# A minibinder on the loops of a YkgJ family protein

The surface this binder covers is made of loops on a YkgJ family cysteine cluster protein from a Chloroflexota bacterium. It mixes aromatic rings and a proline with polar side chains and backbone groups.

Target sequence: MKKKIAADSDTIQEETTTDGSVPCFLCGVCCSKYHVQVSFIEARRIADNLGVAWEEWLDKYVEPTWPGTQSFLLRRLDGVCIFLDKMTDRSLCSIHSFKPSSCLDWTASLFRRECQDGLTKCWNLTVDSSGRPVGTEQKLHEFHVFLETIH

Starting binder, 91 residues: NSLITEEEFEEAIEKFEEAARKEKSKEDFLEMASDDLSEYLDSQLLLLFLDQIEKFYIIIKSADDEEEKEEELREMRNFMRRFFKFVNKNQ

Modelled complex:
Amino acid sequence: MKKKIAADSDTIQEETTTDGSVPCFLCGVCCSKYHVQVSFIEARRIADNLGVAWEEWLDKYVEPTWPGTQSFLLRRLDGVCIFLDKMTDRSLCSIHSFKPSSCLDWTASLFRRECQDGLTKCWNLTVDSSGRPVGTEQKLHEFHVFLETIH
Amino acid sequence: NSLITEEEFEEAIEKFEEAARKEKSKEDFLEMASDDLSEYLDSQLLLLFLDQIEKFYIIIKSADDEEEKEEELREMRNFMRRFFKFVNKNQ
């Protein structure tokens, strides 16, 4: 699904009247809450792209307490996905270009708790019942400028 | 979500085993499991659980003889116990 870029419209509020659509704003909250399940085929692909031996994959990158027999869960460090790189102004996935399907199919929305939490933590904005960000005019402006910057 | 006690978890295991032995549909089985565990599991963990339990249920219902069925029921029980420990450790 192609995200609408803010350059095609005035703001994210004007793009989404009531549906909460927002481009991902790189807050990293979903990577701190989501247990990422990967198939054996996906695991091999990720390990190959990382250039790590299968033994290192099993030792360092998977959750050892996961009881599933046909999948892995990605390991979490300090409560977040091991592949999350936290930077000063954004959080990035170090395997973004070869991420598993469950992460590929994730779509940001201001109706999702994870995105609401991210908006609050990173921008001190809340979300109204119509899916629109609410806060000071300064913070709203800063947020929209940021969205234009990362796209 | 609340931690599930060992007693509550063992009750759930017994209920799910009984349901898997009966002529319940897959959809009814998964709905029952979802309803029973929704207060203990957030939605993501619940989906992970249901995905795994569905696989056990399919094998149990397609088993050719009672020995295969009982083995898969035992594997399902073992999975559920380990899943309980996983959830309580990671919440």

The binder's helix 3 runs past target Tyr34, His35, Gln37, Trp66 and Gln70, while helix 4 covers the stretch from Glu63 to Pro67, along with Leu73. Every structure and every change in binding here is a prediction, not a measurement. Each candidate is made from the best design so far, the parent, and all replacements are in the binder.

## The helices around target Trp66 and Pro67

The first candidate changes Phe79 to Leu and is predicted to bind much more weakly than its parent. Phe79 rests against target Pro67, and with leucine the complex can no longer be modelled reliably. Aromatic rings stack well on proline, so the flat face may be what is missed.

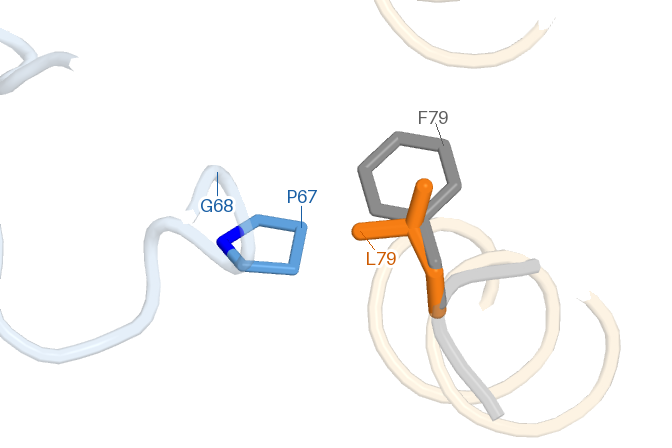
Phe79 to Leu near target Pro67 and Gly68, with the old side chain gray, the new one orange and target residues blue. Dashes in these pictures mark polar contacts in a single prediction; some don't hold up in repeat predictions, and the text doesn't count them.

Combining Leu45 to Glu, Lys55 to Asp, Arg82 to Phe and Phe86 to Tyr likely makes a looser binder. The original residues touch target His35, Gln70, Pro67 and the patch around Trp66, respectively. No dependable arrangement emerges for the new ones, and their effects cannot be separated.

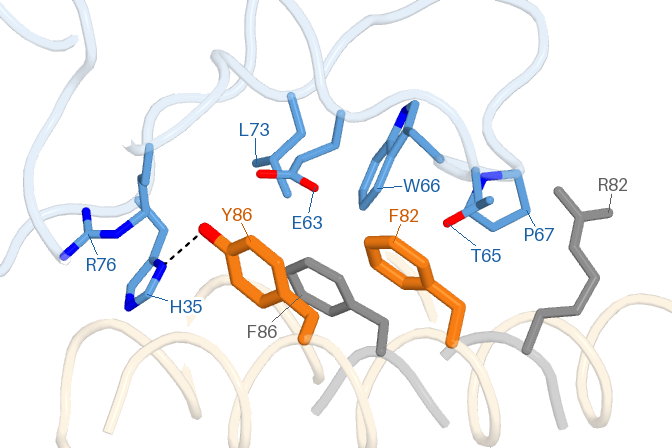
Phe86 to Tyr and Arg82 to Phe, with target residues including Thr65, Trp66 and Pro67.

With Leu48 to Ala, Arg82 to Lys and Phe83 to Tyr, affinity will probably fall sharply. Leu48 and Phe83 both lie against target Trp66, and Arg82 against Pro67. Shrinking the leucine while adding a hydroxyl nearby could spoil that nonpolar cover, though the candidate's placement is too uncertain to tell.

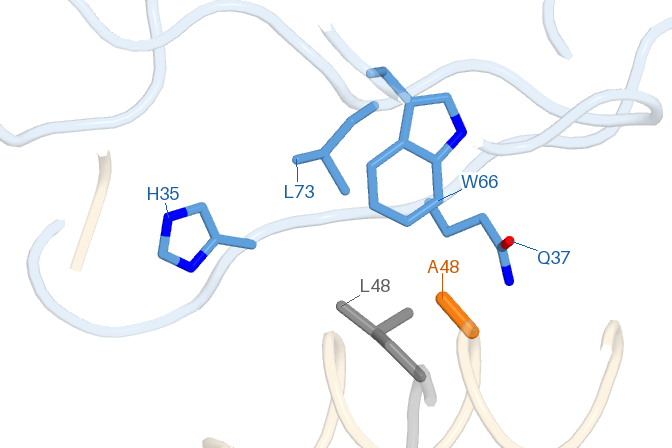
Leu48 to Ala beside target His35, Gln37, Trp66 and Leu73.

In silico, Arg82 to Met, Phe83 to Ala and Phe86 to Tyr should lower affinity greatly. All three positions face target Pro67, and no convincing complex remains. Removing the Phe83 ring from Trp66 and Pro67 is a plausible cause, but it is not tested alone.

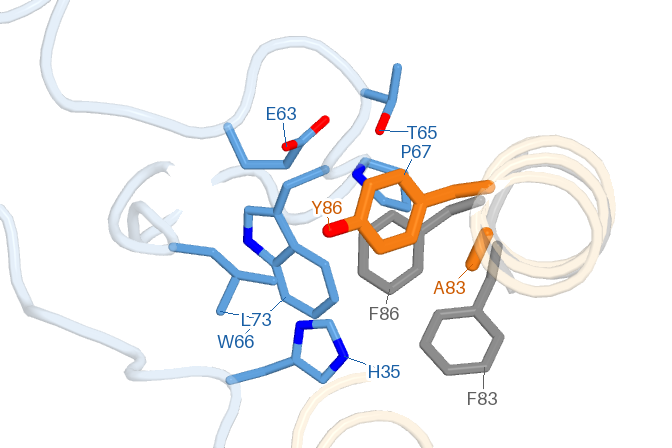
Phe86 to Tyr and Phe83 to Ala, laid onto the parent's pose near target Thr65, Trp66 and Pro67.

The next candidate carries Leu45 to Lys, Asp51 to Pro and Arg82 to Tyr, and is modelled as a far weaker binder. In the parent, Leu45 meets target His35, Asp51 only grazes Gln37, and Arg82 meets Pro67. The new placement is unreliable, perhaps because proline, lacking a backbone NH, disturbs helix 3.

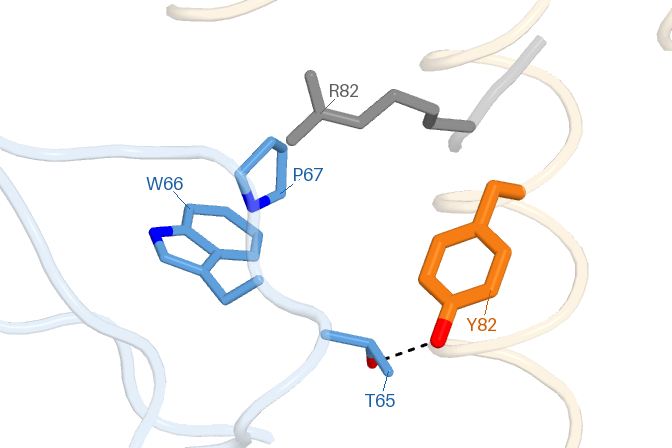
Arg82 to Tyr near target Thr65, Trp66 and Pro67.

Arg82 to Tyr by itself likely leaves binding about as tight as before. Tyrosine lies against target Pro67 as arginine does, although binder Lys55 loses its hydrogen bond to Gln70. The previous loss therefore probably involves the helix 3 replacements. The starting design remains the parent.

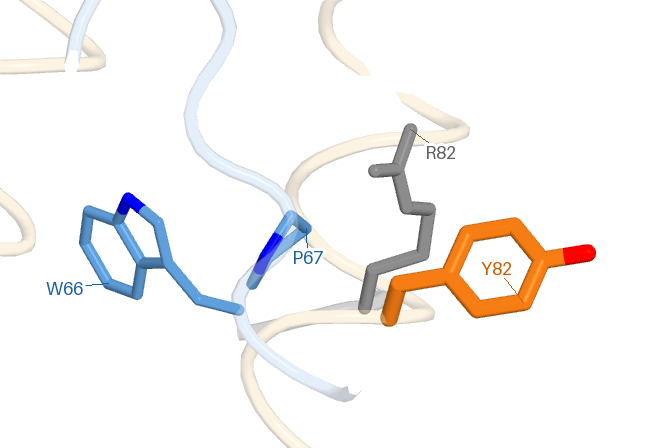
Arg82 to Tyr beside target Trp66 and Pro67.

## Target Gly68 to Ser71 and the His35 edge

With Gln52 to Glu, affinity will probably increase. Glutamine lies against target Trp66, whereas glutamate contacts Gly68 and Gln70 and hydrogen bonds to the Thr69 backbone. A carboxylate is a good acceptor for loop NH groups, which may outweigh losing the Gln44 contact with target Tyr34 and the Lys55 bond to Gln70. This candidate becomes the parent.

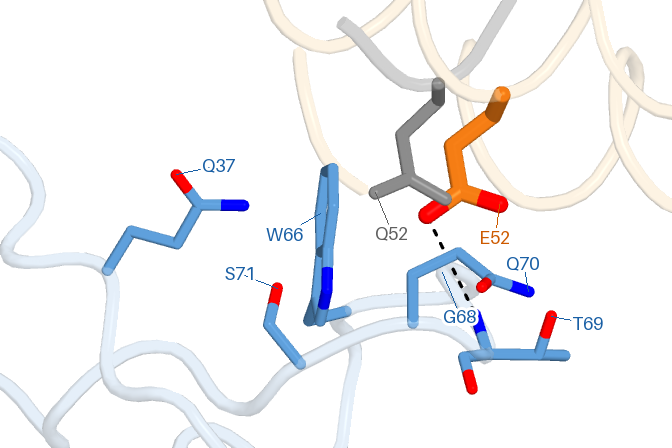
Gln52 to Glu, with target Trp66, Gly68, Thr69, Gln70 and Ser71.

Gln44 to Ser, Phe79 to Leu and Lys89 to Asp together should, by calculation, lower affinity substantially. Ser44 touches target Tyr34 but gives up glutamine's contact and backbone hydrogen bond with His35. Leu79 still reaches Pro67, and position 89 makes no lasting contact before or after. Glu52 also loses its hold on Gly68 through Gln70, suggesting that the damage spreads across the interface.

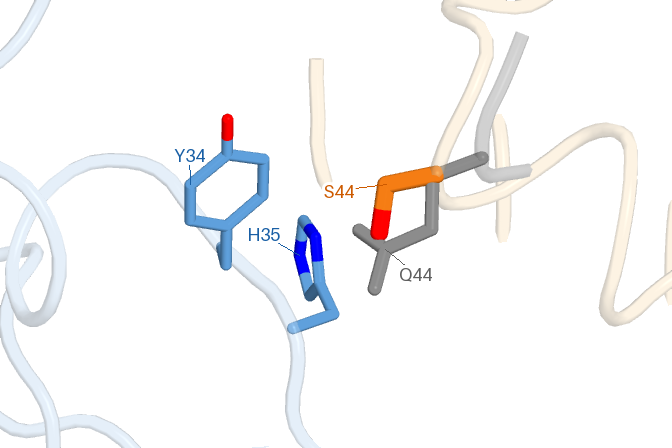
Gln44 to Ser beside target Tyr34 and His35.

A candidate with Gln44 to Tyr, Arg82 to Gly and Phe83 to Arg is expected to be much the weaker binder. These replace the partner of target His35 and neighbors of Pro67, and the complex cannot be placed with any certainty. Glycine may loosen helix 4, and arginine brings charge to a nonpolar contact.

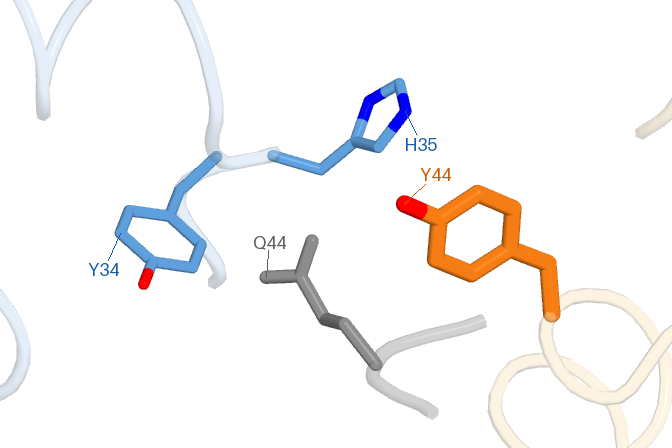
Gln44 to Tyr, laid onto the parent's pose beside target Tyr34 and His35.

## Target His35, Gln37 and Thr65

Gln44 to His, Lys55 to Ala and Phe86 to Trp likely make a tighter binder. His44 keeps the hydrogen bond to the target His35 backbone and adds contact with Tyr34, while Ala55 still touches Gln70. Trp86 covers most of phenylalanine's patch, apart from Glu63, and hydrogen bonds to the backbone and side chain of Thr65. Its indole NH offers a donor that phenylalanine lacks.

Elsewhere, binder Leu48 gains contact with His35 and bonds through its own backbone to Gln37, and Glu52 bonds to Ser71. Leu45 leaves His35, and Phe83 leaves Pro67. No single replacement can be credited, and all three pass into the new parent.

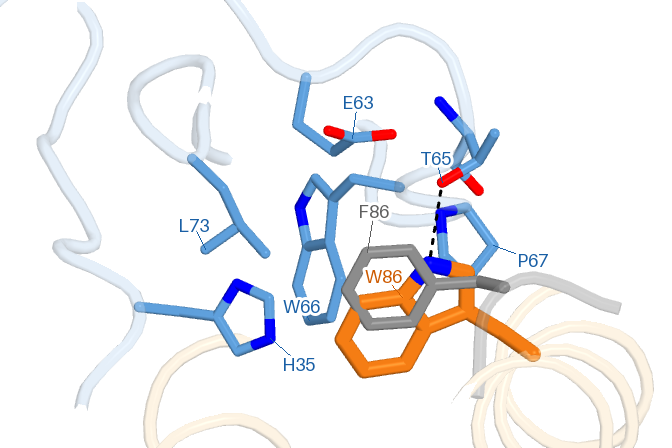
Phe86 to Trp among target His35, Thr65, Trp66, Pro67 and Leu73.

Given Leu47 to Val, Phe56 to Leu and Phe79 to Ser, affinity will probably drop steeply. Leu47 only brushes target Gln37, but Phe56 covers Gln70 and Phe79 spans Trp66 to Gly68. None of the smaller side chains keeps a contact. His44 also lets go of His35 and Leu48 loses its bond to Gln37, as though the rings help seat the whole binder.

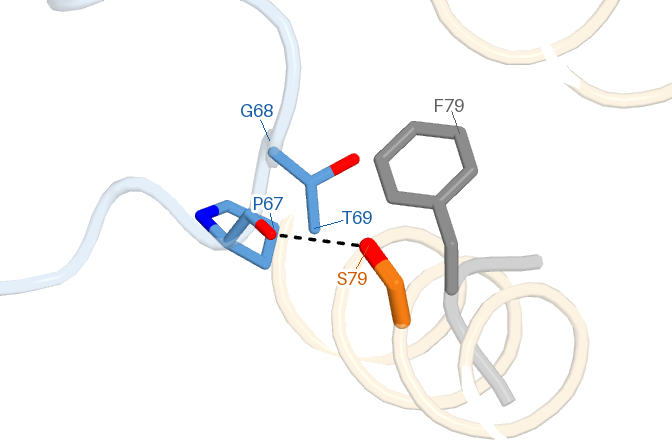
Phe79 to Ser near target Pro67, Gly68 and Thr69, with the parent laid onto the new pose.

In the model, Thr5 to Ser, Phe29 to Leu, Asp42 to Ser and Asp51 to Asn should raise affinity. The first three make no persistent contact with the target. Where Asp51 hardly reaches target Gln37, Asn51 sits against it and forms a hydrogen bond, and its amide can both donate and accept. That is the visible explanation, though the others may act through the fold. All four are carried forward.

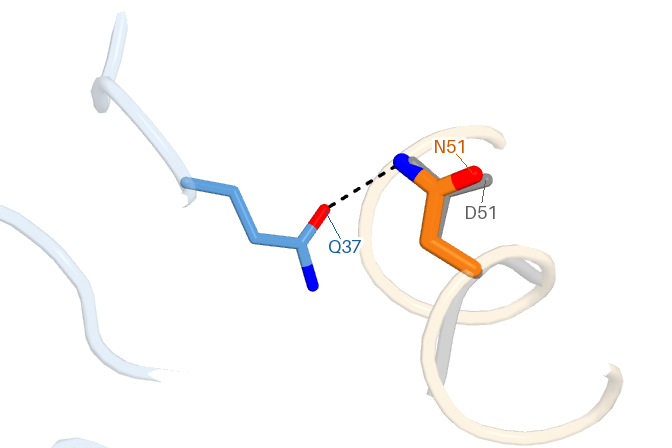
Asp51 to Asn beside target Gln37.

The candidate with His44 to Thr, Leu48 to Tyr and Arg82 to Phe is predicted to bind far more weakly, and yields no trustworthy complex. Leu48 nestles among target His35, Gln37, Trp66 and Leu73, where tyrosine may be too bulky. Threonine may also fail to reproduce histidine's bond to His35, while position 82, over Pro67, has already tolerated a ring.

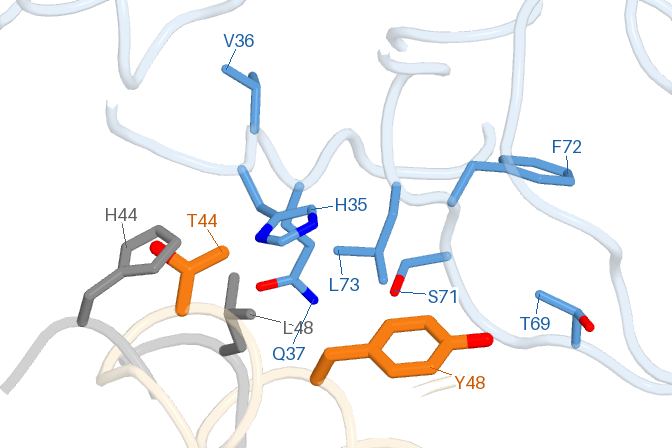
Leu48 to Tyr and His44 to Thr, with target residues including His35, Gln37, Ser71 and Leu73.

Ser2 to Pro, His44 to Asn and Ala63 to Leu likely make the binder neither tighter nor looser. Positions 2 and 63 lie in binder loops and do not engage the target. Asn44 loses the packing against target His35 but keeps the bond to its backbone and the Tyr34 contact, suggesting that a ring is dispensable here. Glu52 adds contact with Trp66 and a bond to the Ser71 backbone. The parent is retained.

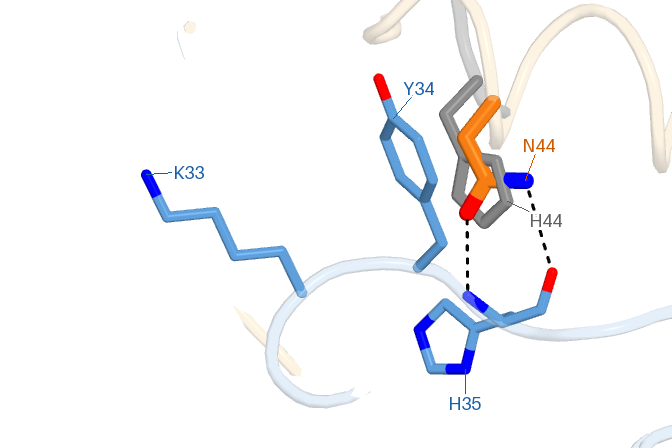
His44 to Asn beside target Lys33, Tyr34 and His35.

## The binder's aromatic face

With Ala55 to Thr, Phe56 to Ser, Phe79 to Asn and Trp86 to Asn, affinity will probably decrease a great deal. Small polar groups replace the rings covering target Gln70 and the Thr65 to Gly68 stretch. No credible binding mode is found, plausibly because so much packing surface is gone.

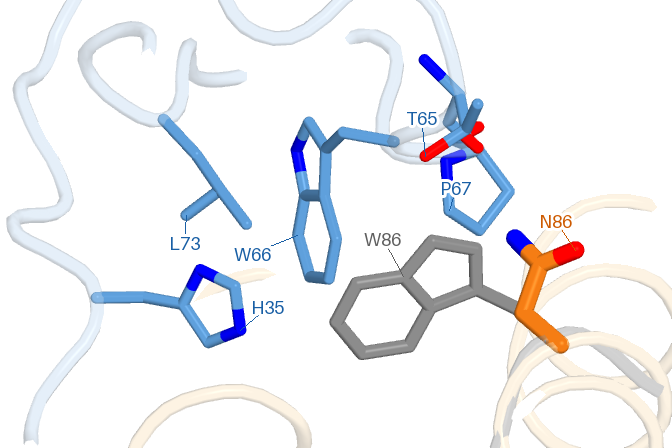
Trp86 to Asn, laid onto the parent's pose near target His35, Thr65, Trp66 and Pro67.

His44 to Trp, Phe79 to Tyr, Phe83 to Trp and Trp86 to Phe should, in silico, lower affinity markedly. Every position stays aromatic, yet the binder's placement becomes uncertain. Larger side chains may crowd target His35 and Trp66, and Phe86 cannot supply the indole's hydrogen bonding to Thr65.

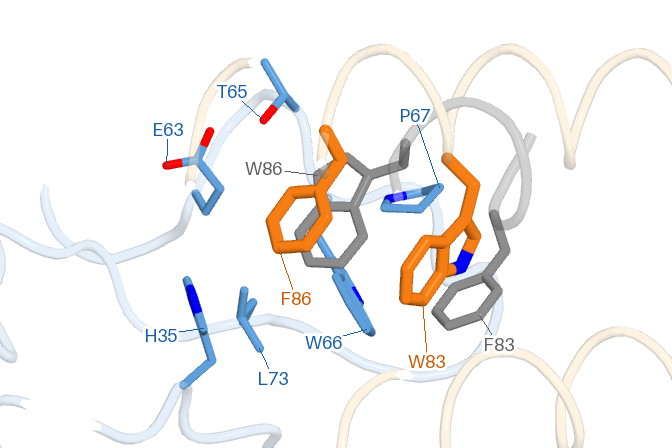
Trp86 to Phe and Phe83 to Trp near target His35, Thr65, Trp66 and Pro67.

The candidate with His44 to Phe, Phe56 to Ala and Trp86 to Ile is computed to be a much weaker binder. It moves to another surface, with Phe44 against target Trp123, Glu142 and Phe146, Ile86 against Val145 and Glu148, and Ala56 unengaged. The new side chains cannot hydrogen bond to His35 or Thr65, which may be why the original site is abandoned.

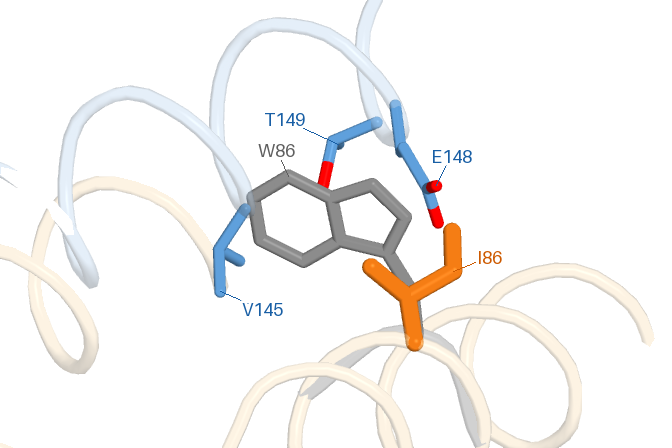
Trp86 to Ile near target Val145, Glu148 and Thr149, with the parent laid onto the new pose.

## The whole interface

The best design carries Thr5 to Ser, Phe29 to Leu, Asp42 to Ser, Gln44 to His, Asp51 to Asn, Gln52 to Glu, Lys55 to Ala and Phe86 to Trp. It is predicted to bind far better than the start, with a confidently modelled interface.

Final sequence: NSLISEEEFEEAIEKFEEAARKEKSKEDLLEMASDDLSEYLSSHLLLLFLNEIEAFYIIIKSADDEEEKEEELREMRNFMRRFFKWVNKNQ

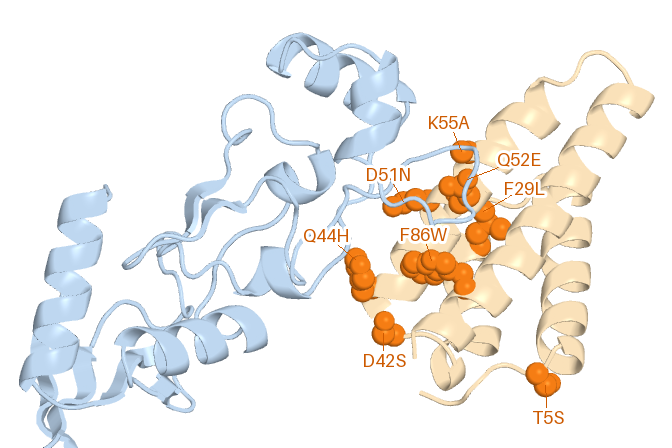
The final complex, with the target pale blue, the binder pale orange and side chains that differ from the start as orange spheres.

The predictions favor a close-fitting nonpolar center: binder Leu48, Phe79 and Phe83 around target Trp66, with Trp86 covering Pro67 and Leu73 while bonding to Thr65. At the edges, they favor Phe56 against Gln70 and polar partners for the loops: histidine or asparagine at 44 for the His35 backbone, asparagine at 51 for Gln37, and glutamate at 52 for Thr69 through Ser71. Position 55 can be small, and 82 accepts arginine or tyrosine.

They disfavor leucine at 79, the only central replacement tested alone that loses a ring. With less certainty, because the replacements come in groups, they also argue against removing or enlarging the other central rings, resizing Leu48, giving up the hydrogen bond at 44, or putting proline in helix 3.